The target is the catalytic subunit of bacterial molybdopterin synthase, with this sequence: MIEITDCPINFDTVFSRLNKENSGSIVIHYAIVRSTEAGKKTTSMKFELDGDAEGEMKELEKTLRSKWQVEDVLLIRRIGELSIGDIISVAAASSEHRESAFGLCQEAVNSFKKMKTFKKKEIFERPEK

The starting design is an 82-residue minibinder: SEEEEEFSLSEEDVRELFRLLREHPRSVTFYIVLVRRGGKLSVVVITDDEESAEELVRLLREHGFRAARLANGAIVFVTRIP

Predicted structure:
Amino acid sequence: MIEITDCPINFDTVFSRLNKENSGSIVIHYAIVRSTEAGKKTTSMKFELDGDAEGEMKELEKTLRSKWQVEDVLLIRRIGELSIGDIISVAAASSEHRESAFGLCQEAVNSFKKMKTFKKKEIFERPEK
Amino acid sequence: SEEEEEFSLSEEDVRELFRLLREHPRSVTFYIVLVRRGGKLSVVVITDDEESAEELVRLLREHGFRAARLANGAIVFVTRIP
């Protein structure tokens, strides 16, 4: 299952949504907005779509499922404006063996970094109340 | 491994762990690894760095979890206090 959302991603809903009835292992990767070194202060981050992001996410899921022996996969990407601590993306998998779930999640995260259909822009906050 | 069910998390404990993480967001990327053991879950959190792992351990202990860093520094083992 893939999802592209402009709503905040919740930690607890990811675990609930993953089908894991026959799995001994669950692996969940969270990417979270970090404080930037570039000057310091609070930043926000914006993600916008450029092209067929949904199509790329669907093809990624198919590729991952064909390569890794898993029960279920959940790939989520957040768009819109994000603050420090917000979840940017989720890669989650359930499987009989943890190596398959972990390997899938690592490959998914690496693929997320390469997708050009998601454009990242850092936004610096101005001092105000 | 072994049968330390008293130190494993129920699904309800795992949901509470995730609610805690939502209310205390970390400025790091991490993995959560859950392994079933006799109907409960053994939980390992892998963070980006040792400082984040230490902060997470303190947070978890404050909220009724047993947590400790493993030898390679950036990994947190999470169980419930009996």

All structures and binding effects described here are predicted by computation, and none has been measured in a laboratory.

The binder's first strand lies alongside a target strand, with binder Phe30, Ile32, Leu34 and Arg36 making backbone hydrogen bonds to target Tyr30, Ile28, Ile26 and Gly24, respectively. Between them, binder Tyr31 and Val33 face the target helix carrying Phe102. The binder's second helix covers target Phe11 and Phe15, and salt bridges join binder Arg22 to target Asp12 and binder Asp48 to target Arg34. Each trial is compared with the working design, the best one up to that point, and every change is in the binder.

What does I32K do in the middle of the binder's first strand?

It brings a large predicted loss. Binder Ile32 bonds to the backbone of target Ile28 and rests against target Tyr30, whereas the lysine version cannot be placed reliably on the target. With no new contacts to inspect, a plausible inference is that a charge is costly in this largely nonpolar spot. Isoleucine stays.

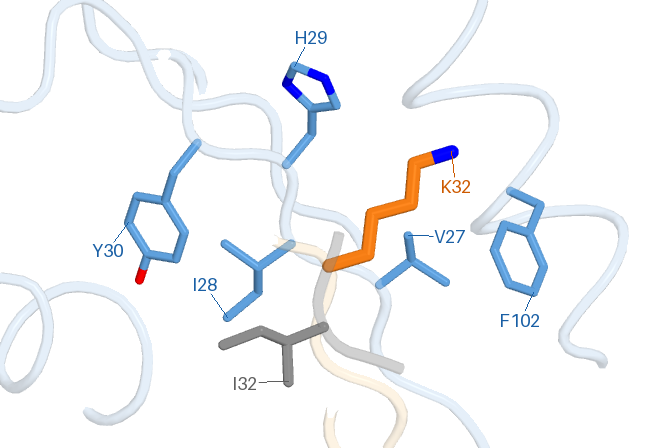
I32K is shown near target Ile28, Tyr30 and Phe102, with the old side chain gray, the new one orange and the target's residues blue. Each close-up shows one of several predicted models, with close polar atoms joined by dashes; the text follows the consensus of the predictions, so the two can differ.

How does I32F fare together with D48E?

The pair underperforms in silico by a wide margin and is dropped. Binder Phe32 keeps the contacts with target Ile28 and Tyr30, and Glu48, in a binder loop, keeps the salt bridge to target Arg34. Farther along, binder Arg36 loses its hydrogen bond to target Ser23 and its packing against Gly24. The bulkier ring may disturb the strand, but the two changes cannot be separated.

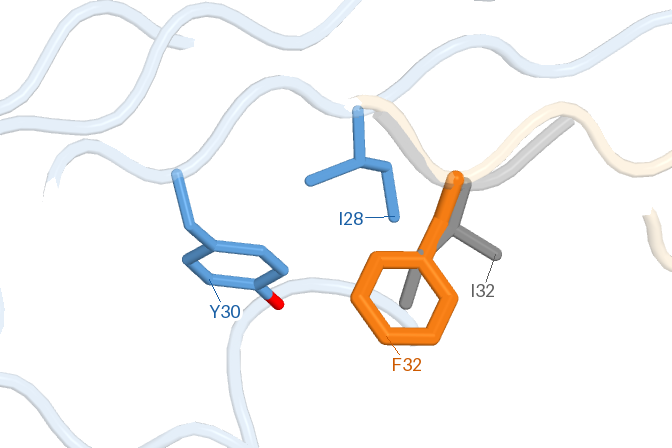
I32F is shown with target Ile28 and Tyr30.

What follows from reversing a charge with R36E?

This is predicted to destabilize the complex greatly, so arginine remains. Besides pairing with target Gly24, binder Arg36 hydrogen-bonds to the backbone of target Lys20 and Ser23. With glutamate, no dependable bound arrangement emerges. Arginine can donate hydrogen bonds to backbone carbonyls and a glutamate side chain cannot, which may contribute to the loss.

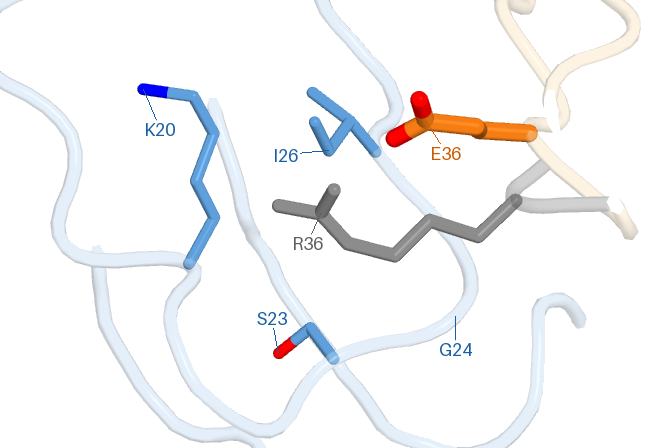
R36E is shown with target Lys20, Ser23, Gly24 and Ile26.

What is the effect of R26N, in the loop before the first strand?

The result is a poorer predicted binder, and it is set aside. Binder Arg26 only grazes target Ile32 and Gly85, and the shorter asparagine makes no lasting contact. Such faint contacts do not readily explain the loss.

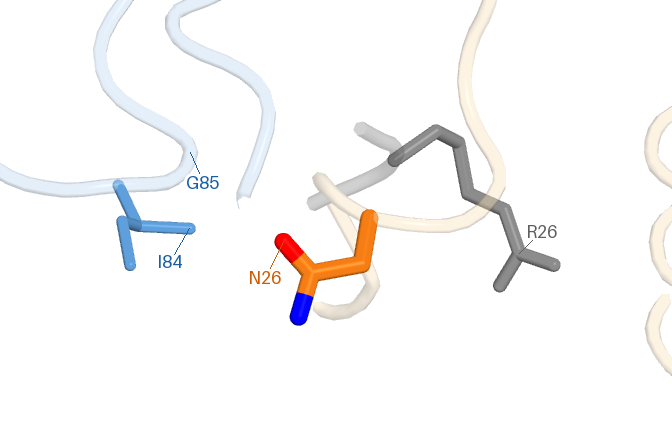
R26N is shown near target Ile84 and Gly85.

What happens when V28I accompanies R36Q?

The trial gives a large predicted loss, and neither change is kept. In the binder's loop, Val28 brushes target Ile32 and Arg34, while its replacement brushes only Ile32, and binder Thr29 gains a hydrogen bond to target Arg34. Binder Gln36 still bonds to the backbone of target Lys20 and Ser23 but no longer pairs with or lies against Gly24. Loosening this end of the strand is a possible cause, though V28I may share the responsibility.

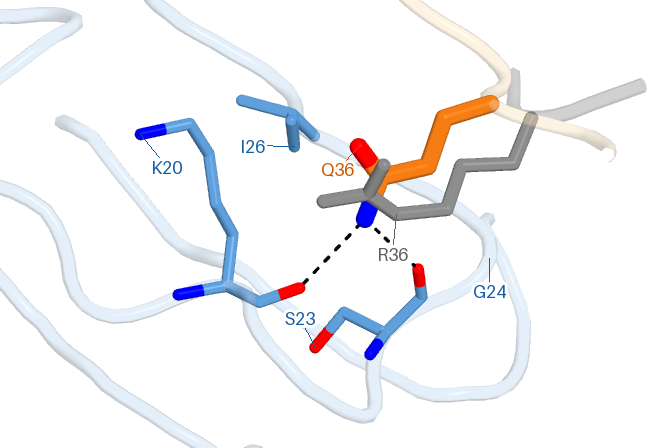
R36Q is shown with target Lys20, Ser23, Gly24 and Ile26.

How do R22Y and F30R work in combination?

They make a far poorer predicted binder and are discarded. Binder Arg22 touches target Asn10 and pairs with Asp12, while Tyr22 finds no stable partner. Binder Phe30 nestles among target Phe11, Tyr30 and Ile32; Arg30 gives up that packing and the backbone bond, and sits near the likewise positive target Arg34. Binder Thr29 also leaves target His29. Lost packing, repulsion and the missing salt bridge could all contribute.

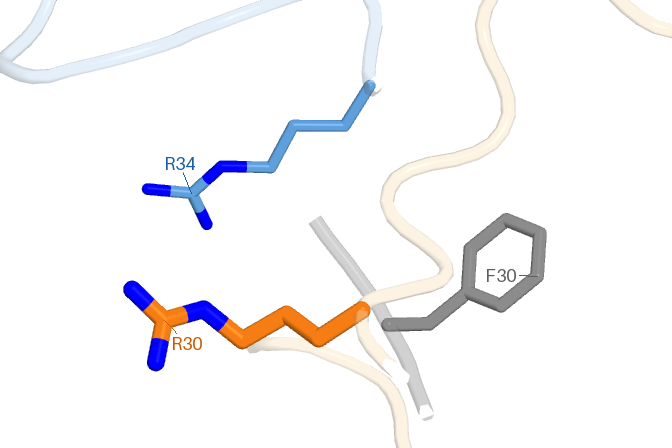
F30R is shown near target Arg34, with the old binder overlaid on the new pose.

What does L21Y do in the second helix?

It underperforms in silico, so leucine stays. Both side chains lie against target Phe11, and the contacts alone leave the difference unexplained. Tyrosine's greater bulk or polar hydroxyl may suit the site less well.

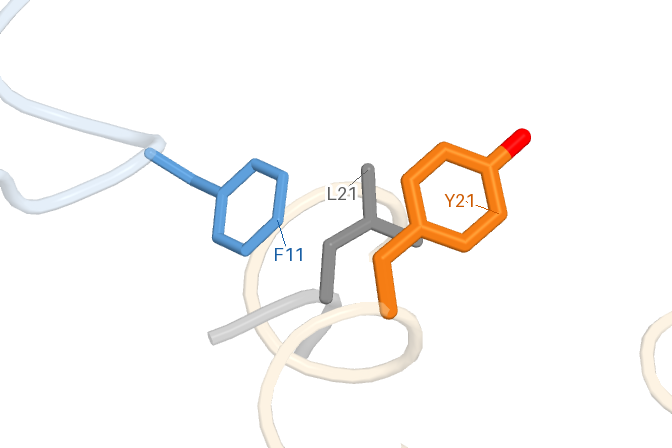
L21Y is shown beside target Phe11.

What comes of exchanging aromatic rings with Y31W?

The change is predicted to stabilize the complex and enters the working design. Binder Tyr31 contacts target His29, Phe102 and Gln106. Trp31 keeps these and also reaches target Val27 and Cys105, while binder Val33 picks up target Arg98. The broader indole ring probably fills the space between the target's strand and helix more completely.

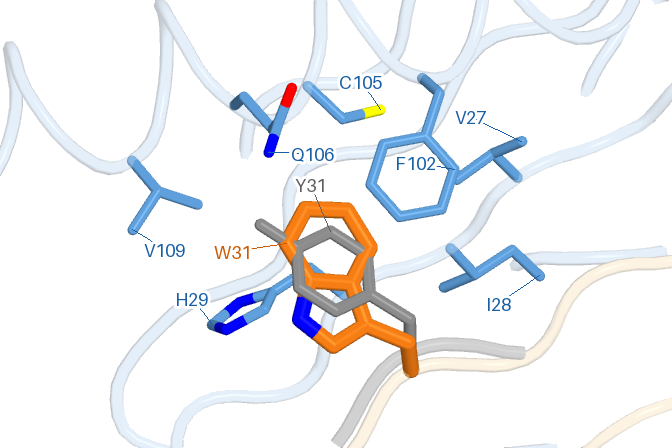
Y31W is shown among target Val27, His29, Phe102, Cys105 and Gln106.

How does the second helix respond to R22Q?

This variant outperforms the working design in silico and replaces it. In the Trp31 design, binder Arg22 rests against target Phe11 and no longer shows its original salt bridge. Gln22 touches the same ring, so the contacts do not account for the gain. A smaller, neutral polar side chain may be easier to accommodate than an unpaired charge.

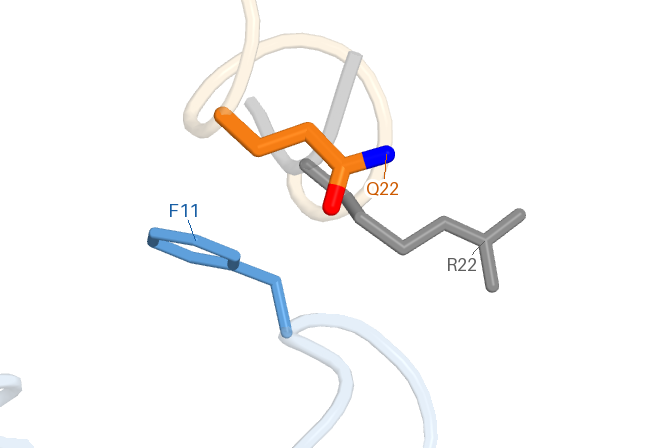
R22Q is shown beside target Phe11, with the old binder overlaid on the new pose.

What do R15H and T29S do together?

They yield a predicted gain, and both are carried forward. In the second helix, binder Arg15 only skims target Asp12, Phe15 and Ser16, whereas His15 hydrogen-bonds to Asp12 and sits against Asp12 and Phe15. In the loop, the move from Thr29 to Ser29 trades contact with target Ala31 for a hydrogen bond to the backbone of target Ile32. Binder Gln22 also gains a hydrogen bond to target Asn10, while binder Ile32 loses touch with target Tyr30. The added polar bonds may explain the gain, but neither change can be credited alone.

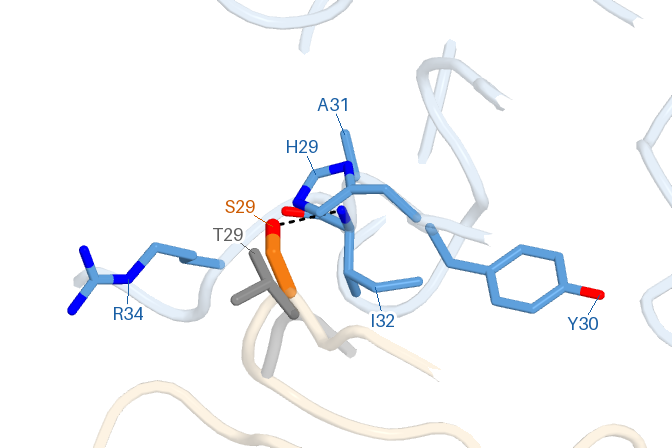
T29S is shown with target His29, Tyr30, Ala31, Ile32 and Arg34.

What happens when V14L lengthens a side chain in the second helix?

It is predicted to destabilize the complex, and valine is retained. Both residues touch target Phe15, and binder Ile32 regains target Tyr30. However, binder His15 loses target Phe15, binder Phe18 loses target Tyr30, and binder Gln22 loses its hydrogen bond to target Asn10. These losses run along one helix, suggesting that the extra bulk nudges it out of place.

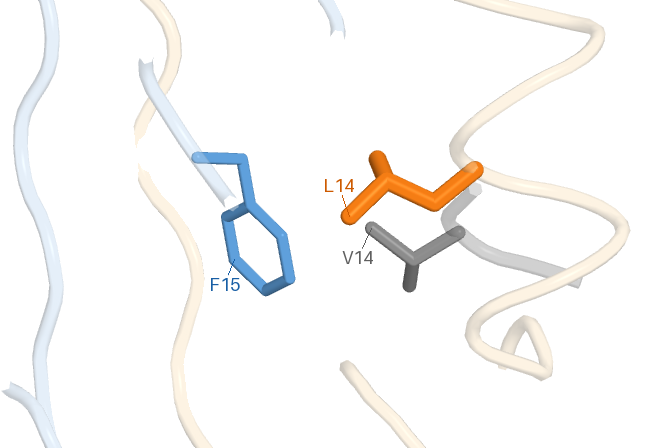
V14L is shown beside target Phe15.

How does the first strand take I32V?

The prediction is essentially unchanged, and the working design keeps isoleucine. Binder Val32 preserves the backbone bond to target Ile28 and adds contact with target Tyr30. Taken with the lysine and phenylalanine trials, this suggests that the position suits compact, branched nonpolar residues, which also favor strands.

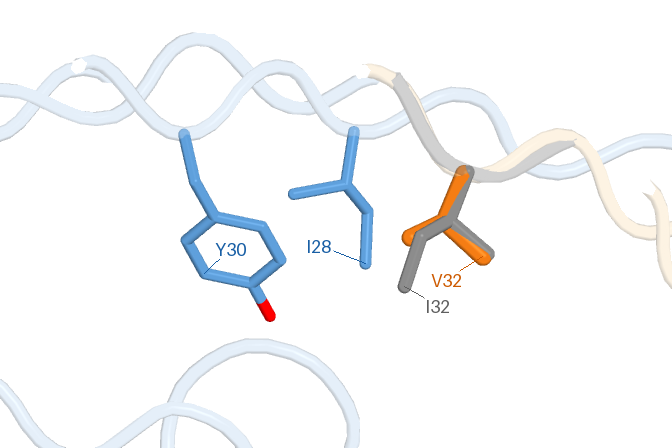
I32V is shown with target Ile28 and Tyr30.

What does replacing a ring through F30I do?

It performs about equally in silico and is not adopted. Binder Ile30 retains the backbone bond and packing with target Tyr30 but lacks phenylalanine's reach to target Phe11 and Ile32. Meanwhile, binder Ile32 regains contact with target Tyr30. A nonpolar residue that preserves the strand pairing appears sufficient here.

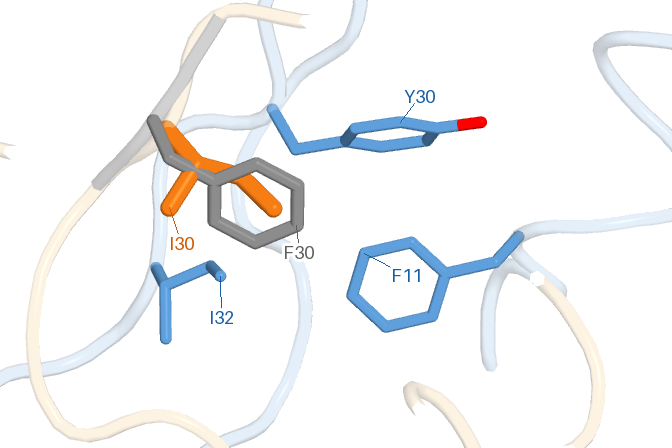
F30I is shown with target Phe11, Tyr30 and Ile32.

What follows when V28G removes a loop side chain?

There is no clear predicted gain or loss, so valine stays. Binder Val28 lightly touches target Ile32, and Gly28 lightly touches target Ile32 and Arg34. Binder Ile32 again meets target Tyr30. The valine side chain seems to contribute little at this edge of the interface.

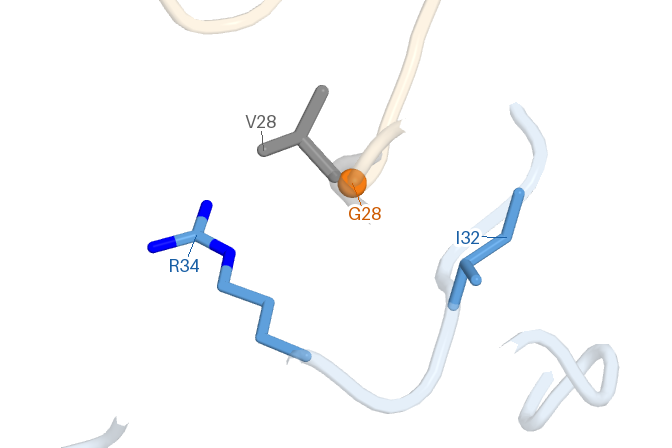
V28G is shown near target Ile32 and Arg34.

What does V44E do in the binder's second strand?

It gives a comparable predicted binder and is not carried forward. Binder Val44 has no consistent target contact, while Glu44 forms a salt bridge with target Arg98, and binder Ile32 recovers its contact with target Tyr30. The cost of drawing charged groups away from water may cancel their attraction.

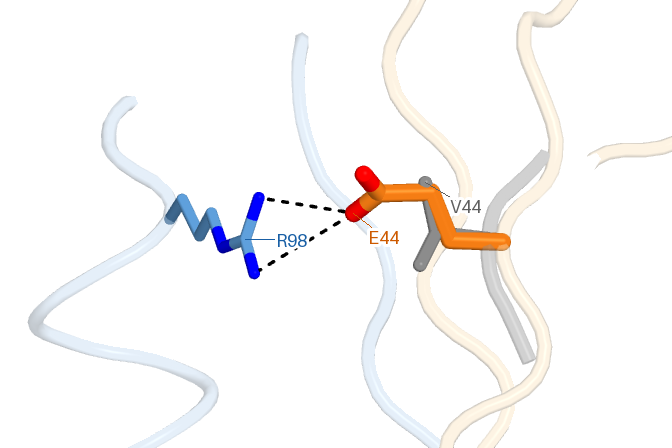
V44E is shown with target Arg98.

How does Q22M compare with the working design?

It underperforms in silico, leaving glutamine in place. Binder Gln22 hydrogen-bonds to target Asn10 and the backbone of target Phe11. Met22 lies against both residues but makes neither bond. Elsewhere, binder Val33 loses target Arg98 and binder Ile32 gains target Tyr30. Since the two side chains are similar in size, glutamine's advantage probably comes from its amide.

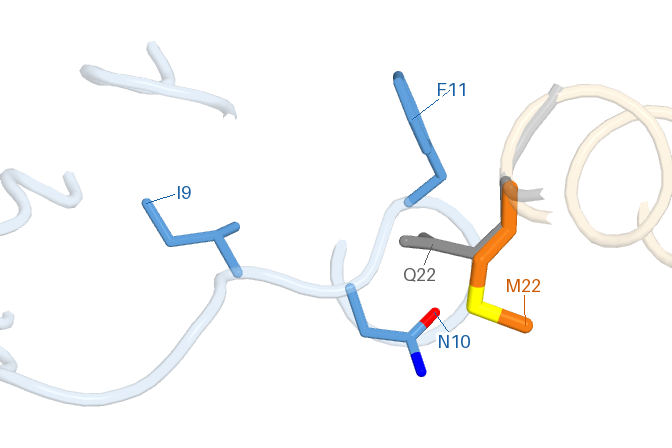
Q22M is shown with target Ile9, Asn10 and Phe11.

What is the outcome of L34R with L41V?

A large predicted loss follows, and both are rejected. Binder Leu34 lies against target Phe15 and Ile26 and bonds to the Ile26 backbone, while binder Leu41, in the second strand, only just reaches those residues. The changed binder has no trustworthy placement on the target. A charge in this hydrophobic patch is a likely cause, although the trial does not isolate it.

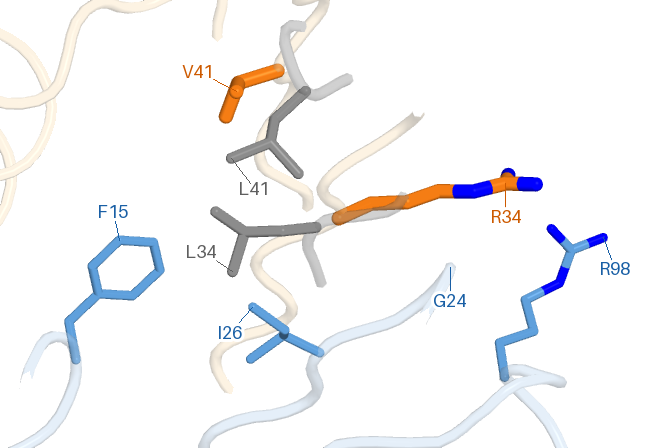
L34R and L41V are shown with target Phe15, Gly24, Ile26 and Arg98.

Which design comes out best overall?

The one carrying Y31W, R22Q, R15H and T29S is a far better predicted binder than the start, with a confidently modelled interface. Its sequence is: SEEEEEFSLSEEDVHELFRLLQEHPRSVSFWIVLVRRGGKLSVVVITDDEESAEELVRLLREHGFRAARLANGAIVFVTRIP

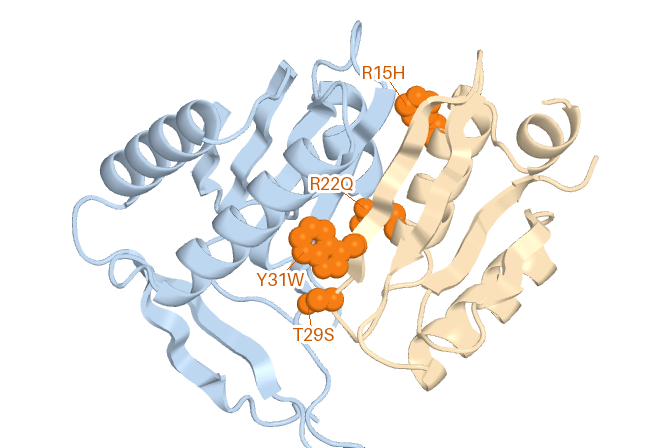
The whole final complex is shown with the target pale blue, the binder pale orange and the side chains that differ from the start as orange spheres.

What does this target want from a binder?

The predictions favor a binder strand paired with the target's backbone from Gly24 to Tyr30. Along that binder strand, they favor phenylalanine or isoleucine at 30, isoleucine or valine at 32, leucine at 34, and arginine at 36 to engage the target backbone around Ser23. On the strand's other face, a broad tryptophan at 31 joins binder Val33 and Ile46 around target Phe102.

Over target Phe11 and Phe15, they favor a close-fitting helix with nonpolar binder Val14, Phe18 and Leu21. Hydrogen bonds border this core: binder Gln22 engages target Asn10 and Phe11, while binder His15 and Ser29, supported only as a pair, engage target Asp12 and Ile32.

The predictions disfavor glutamate at binder position 36, leucine at 14, tyrosine at 21, methionine at 22 and asparagine at 26. They also argue against positive charge at 32 and, on the evidence of paired changes, at 30 and 34. An added salt bridge to target Arg98 brings no clear predicted gain.